Student: The target is a DUF1571 domain-containing protein from Burkholderiales.

Target sequence: MRRALFALLLACAAASAAAQDPAVAPSEAERLLFLQEHLANVSRPRVLRFRYEEDAPGKARVSDAAVFTLRMREGGPCCDVHGEYLSGAMAVNLPDFTAARANPVVLYFLEGEVRRLERSTGGQAAHFRRQLRIALAETAAVSDSSIQWDAQARPARTVRVVPFARDPFRARFADQADIEYAFVLSDAVPGGVYQMSATLPGAGAPRARRTLTLEEDKR

Starting minibinder: NEEDNPFSKEGKKKGEKEEKKDEKEAKEWFKLAKALKKGIKEAEESEEAEEPETKAAIKLAKKLIRQLVPKLLRNLLGLFDLHVLGPIPHD

None of these binders has been made or tested; structures and outcomes alike are predictions.

What do H83→F and V84→N do in the binder's third helix? H83 touches target F97, A100, A102 and L107 and shares a backbone hydrogen bond with R101; V84 grazes target T98 to A100.

Tutor: This mutant ranks better and becomes the incumbent. F83 trades target A100 and R101 for F34, N103 and P104, while N84 touches target F97 and hydrogen-bonds to T98's backbone. Phenylalanine probably suits this nonpolar pocket, though either change could be responsible.

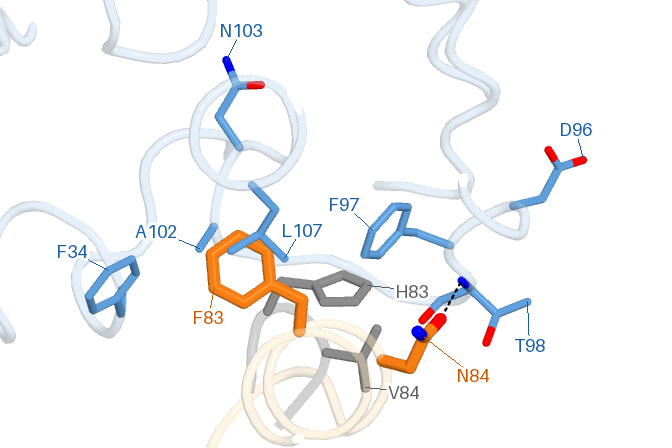
H83→F and V84→N, with old side chains gray, new ones orange, and target residues including F34, F97 and T98 blue. These views use one predicted model apiece and draw its polar contacts as dashes; the text follows the consensus of the predictions, so the two can differ.

Student: What about P6→L, F80→M and F83→Y? Loop residue P6 touches target Q124, H127 and F169, F80 meets target F97, and F83 occupies that pocket.

Tutor: Predicted affinity falls. L6 keeps its partners, M80 adds target L94 and P95, and Y83 bonds to target N103's backbone. Binder N5 and F7 lose target F169 and F128 respectively, so replacing the rigid proline may unsettle their loop.

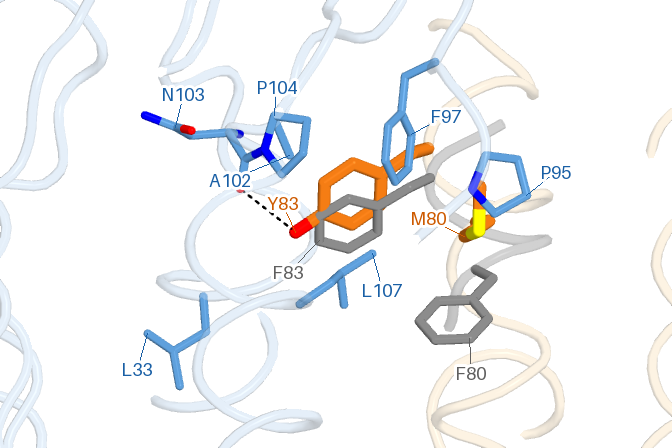
F83→Y and F80→M beside target P95, F97 and N103.

Student: And L68→A with R74→M, in the second helix? L68 skims target A15 and A19; R74's backbone bonds to target R133.

Tutor: The pair is predicted to be neutral, so the incumbent stays. A68 has no steady partner, while M74 keeps the bond, which needs no particular side chain.

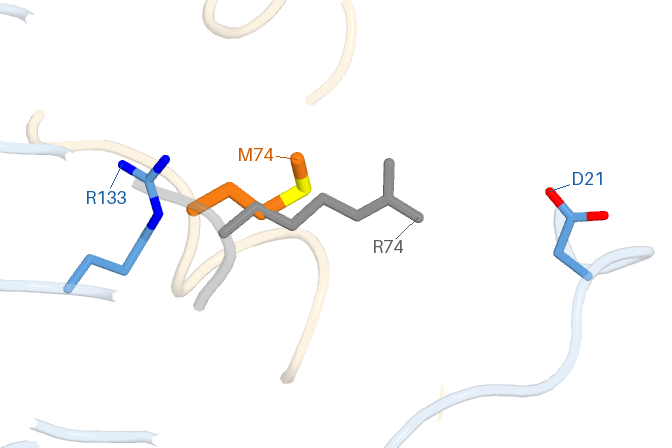
R74→M near target D21 and R133.

Student: How about A43→V and N75→Q? A43 lightly contacts target A4 and L8, and N75 brushes target R133.

Tutor: The ranking hardly moves. V43 rests against target A4, L5 and L8, but binder A57 loses L8, perhaps cancelling the gain. Q75 remains peripheral.

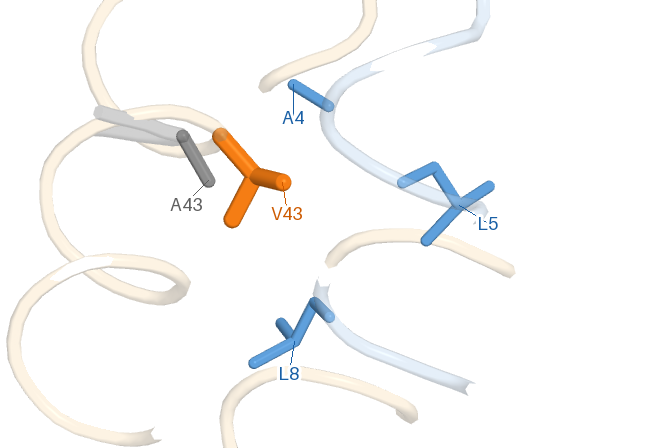
A43→V with target A4, L5 and L8.

Student: What of E48→Q and F80→Q? E48 lies against target R2, and F80 against target F97.

Tutor: This mutant outperforms in silico and is carried forward. Q48 only grazes target M1 and R2, whereas Q80 retains target F97 and hydrogen-bonds to the backbone of P95 and D96. An amide plausibly suits that loop's polar backbone, though its effect isn't isolated.

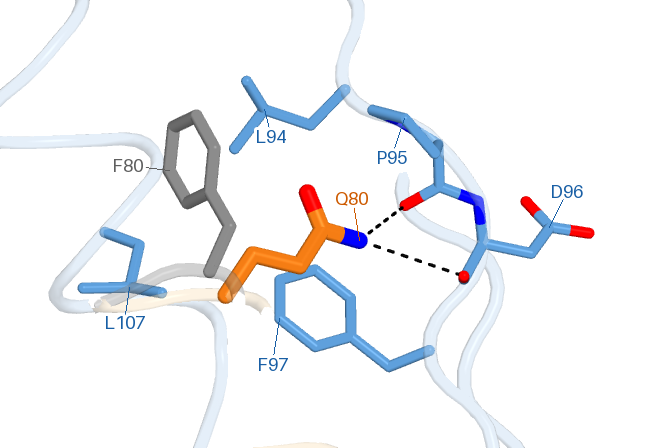
F80→Q beside target P95, D96 and F97.

Student: And L60→M, R74→K and L77→M? L60 touches target C12, and L77 target R129. R74 now forms a salt bridge with target E30 and bonds to the backbone of V24 and A25.

Tutor: Predicted affinity rises, making this the incumbent. M60 keeps C12, K74 keeps the salt bridge and touches V24, and M77 loosens from R129. Elsewhere, binder E19 gains a bond to target A126's backbone, and binder L79 reaches target R133. Such adjustments may add up, but no single cause stands out.

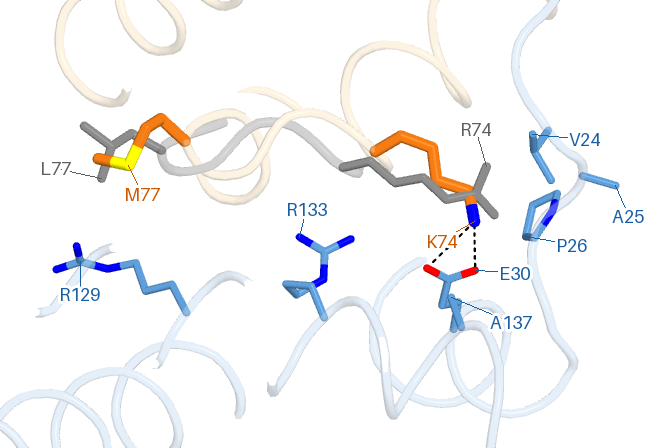
R74→K and L77→M with target V24, E30 and R129.

Student: What follows from F7→M, L68→K and N84→K? F7 contacts target G123, F128, F169, R172 and F173; L68 skims target A15 and A18; N84 holds target F97 and T98.

Tutor: The mutant ranks far worse. M7 loses F128 and F169, and K84 loses the T98 bond, although K68 bonds to A15's backbone. Lost aromatic packing is a likely contributor.

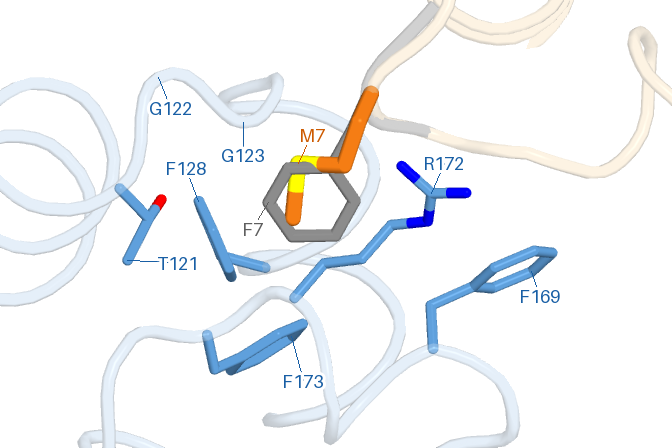
F7→M among target F128, F169 and F173.

Student: How do E53→Y, I58→V and N84→Y fare? E53 pairs with target R2, I58 brushes target L8, and N84 bonds to target T98.

Tutor: They are predicted to be deleterious. Y53 forfeits the salt bridge, and V58 stays marginal. Y84 bonds to target P95's backbone instead of T98's, while binder Q80 loses P95. Either polar disruption could matter.

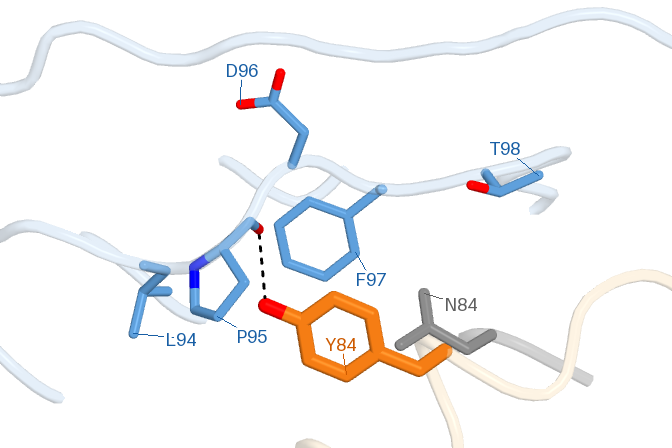
N84→Y near target P95, F97 and T98.

Student: And I40→L with L79→F? I40 grazes target L8; L79 nestles against target F34, L107 and R133.

Tutor: Predicted affinity falls sharply. L40 still grazes L8, while F79 keeps F34 and L107 but loses R133. The ring may fit poorly in leucine's space, though contacts alone hardly explain so large a drop.

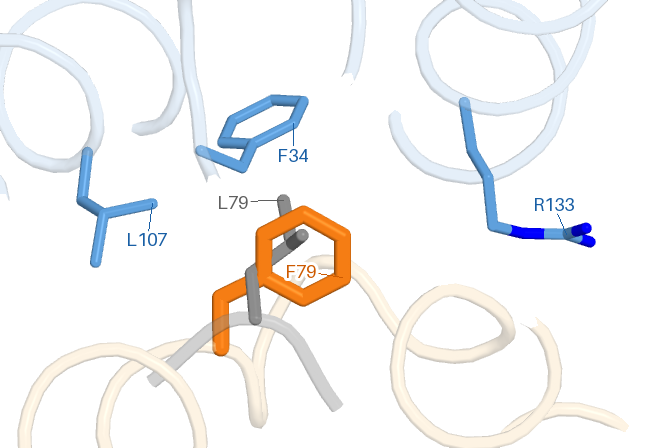
L79→F with target F34, L107 and R133.

Student: What about G39→A and F83→Y? G39 scarcely reaches target L8, and F83 sits between target F34, F97 and their neighbors.

Tutor: This mutant is about level by the score. A39 meets L8, and Y83 keeps the pocket contacts while bonding to target L33's backbone. That bond may only repay the cost of stripping water from the hydroxyl.

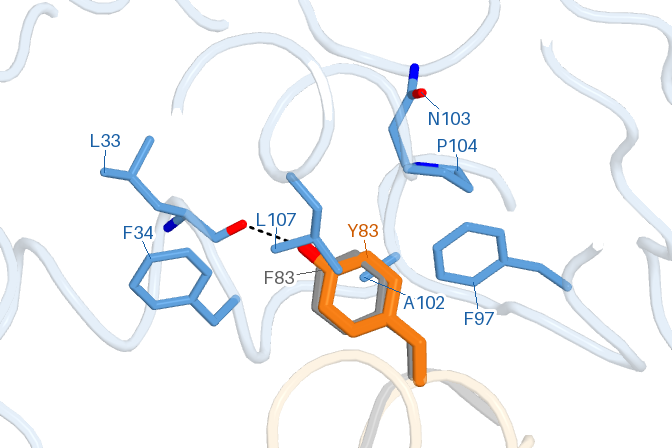
F83→Y beside target L33, F34 and F97.

Student: And N5→E with Q80→M? N5 touches target F169; Q80 bonds to the backbone of target P95 and D96.

Tutor: It underperforms in silico. E5 gains a salt bridge with target R172, but M80, though touching target P95 and F97, loses both bonds. The missing amide probably outweighs the new charge pair.

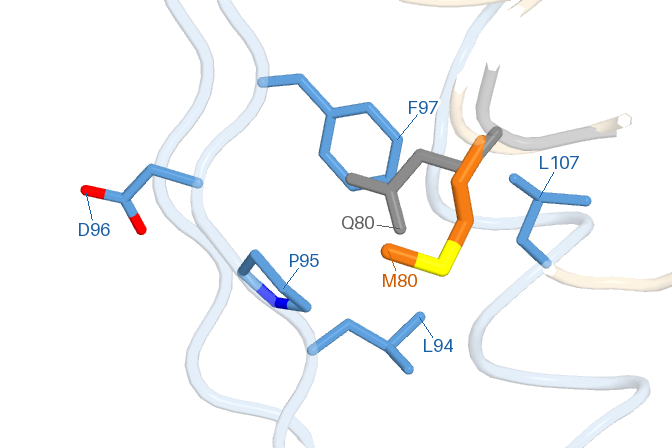
Q80→M near target P95, D96 and F97.

Student: What do G11→K and K74→E do? G11's backbone bonds to target Q124, and K74 contacts target V24 and E30.

Tutor: The mutant is far inferior by the score. K11 preserves its bond, while E74 loses both partners and gains a bond from its backbone to target R133. Repulsion from E30 is plausible, especially as uncharged methionine is tolerated here in an earlier mutant.

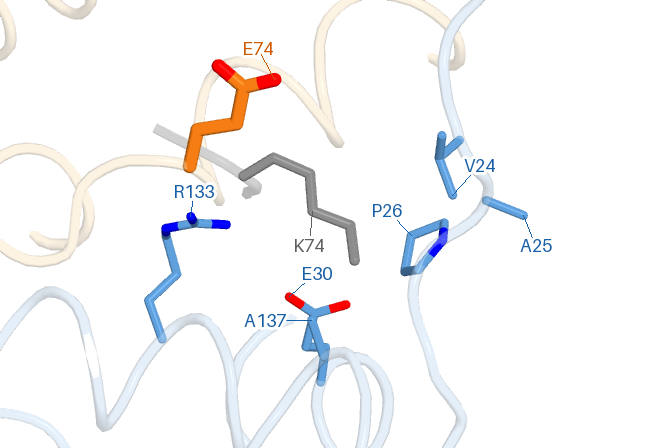
K74→E with target V24, E30 and R133.

Student: How about D4→M, L64→Y and L73→K? D4 skims target F169; L64 touches target C12, A15 and S16; L73 lies against target P26, E30, F34 and L35.

Tutor: Together they are predicted to be strongly deleterious. M4 and Y64 keep the same partners. K73 forms a salt bridge with E30 but loses P26, F34 and L35, suggesting that charge cannot replace this hydrophobic packing.

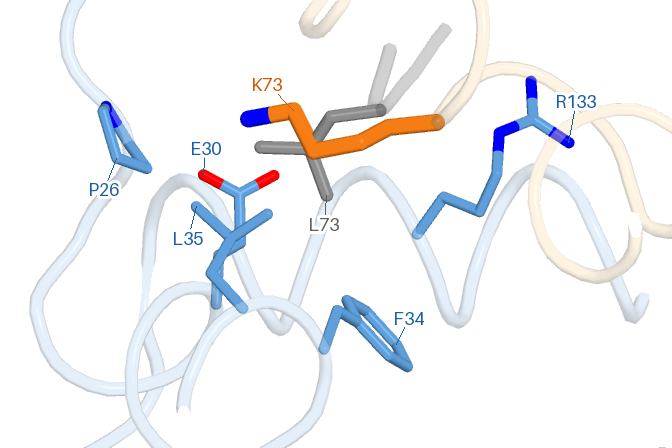
L73→K among target P26, E30, F34 and L35.

Student: And G11→H, W29→T and F83→V? G11 bonds to target Q124, W29 brushes target A18, and F83 fills its pocket.

Tutor: This one underperforms by a wide margin in silico. H11 keeps the bond, T29 has no stable contact, and V83 loses target F34, N103 and P104. Valine is probably too small, although both mutants replacing G11 fare badly, so glycine may matter too.

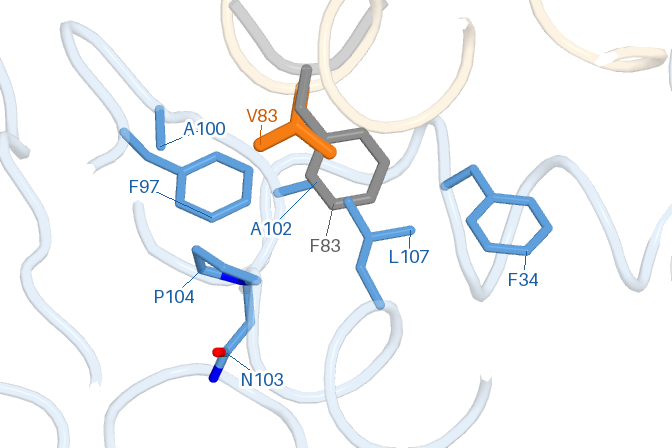
F83→V with target F34, F97, P104 and L107.

Student: What of Q80→M with P87→D? Q80 bonds to target P95 and D96, and P87 touches target P77 and R101.

Tutor: It ranks worse. M80 contacts target L94 and F97 without hydrogen bonds, and D87 retains only R101. This again suggests that glutamine's bonds matter, though methionine never comes alone.

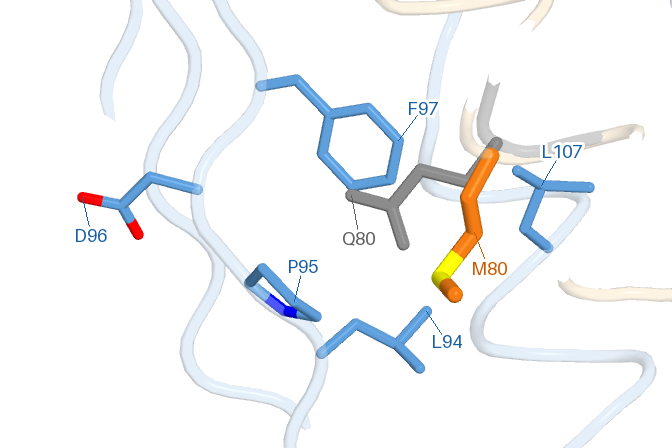
Q80→M beside target L94, P95, D96 and F97.

Student: And D4→E with E19→L? D4 grazes target F169; E19, in the first helix, bonds to target A126 and pairs with R129.

Tutor: Predicted affinity is essentially unchanged. E4 stays peripheral, and L19 touches A126 without either polar interaction. Competition from water may make those interactions worth little.

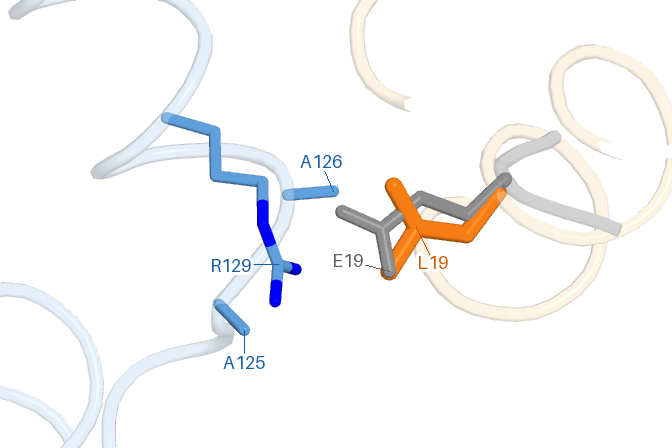
E19→L near target A125, A126 and R129.

Student: What about A43→I and F83→Y? A43 skims target A4 and L8, and F83 contacts the pocket around target F97.

Tutor: The combination is predicted to be neutral. I43 meets target A4 and L5, and Y83 again bonds to target L33's backbone. Binder A57 and N84 lose target L8 and F97 respectively, possibly offsetting those gains.

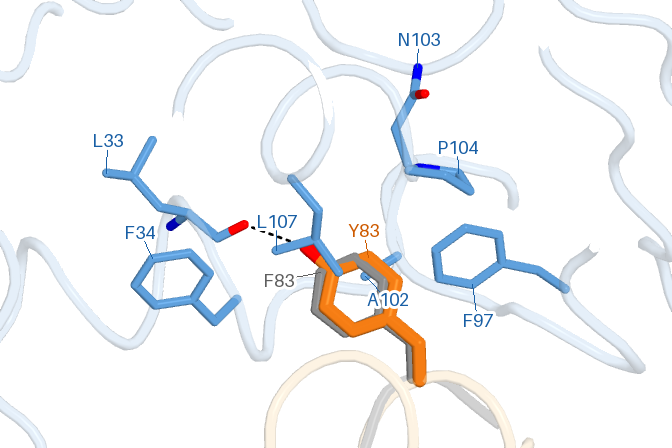
F83→Y with target L33, F97 and P104.

Student: Which design is best overall?

Tutor: The incumbent carrying E48→Q, L60→M, R74→K, L77→M, F80→Q, H83→F and V84→N. It ranks far better than the start, with a confidently predicted interface.

Its sequence: NEEDNPFSKEGKKKGEKEEKKDEKEAKEWFKLAKALKKGIKEAEESEQAEEPETKAAIKMAKKLIRQLVPKLLKNLMGLQDLFNLGPIPHD

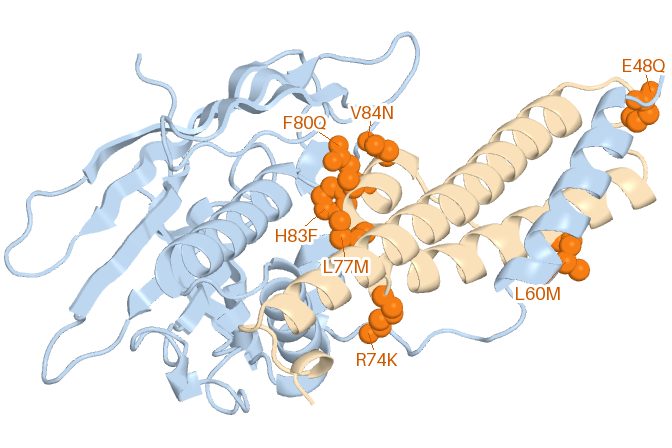
The final complex, with the target pale blue, the binder pale orange and changed side chains as orange spheres.

Student: So what does this target want from a binder?

Tutor: Because changes come in groups, individual preferences are inferences. The predictions favor aromatic rings at binder position 83, against target F34, F97 and L107, and at position 7, against target F128, F169 and F173. They favor leucines at 73 and 79 around target F34, amides at 80 and 84 for the backbone of target P95 to T98, and lysine at 74 opposite target E30. Keeping binder P6, G11 and E53 looks prudent.

They disfavor mutants that shrink 83, remove the ring at 7, enlarge 79, charge 73, make 74 acidic or discard those amides. Extra bulk at binder 39 or 43, beside the target's N-terminal helix, brings no evident predicted gain.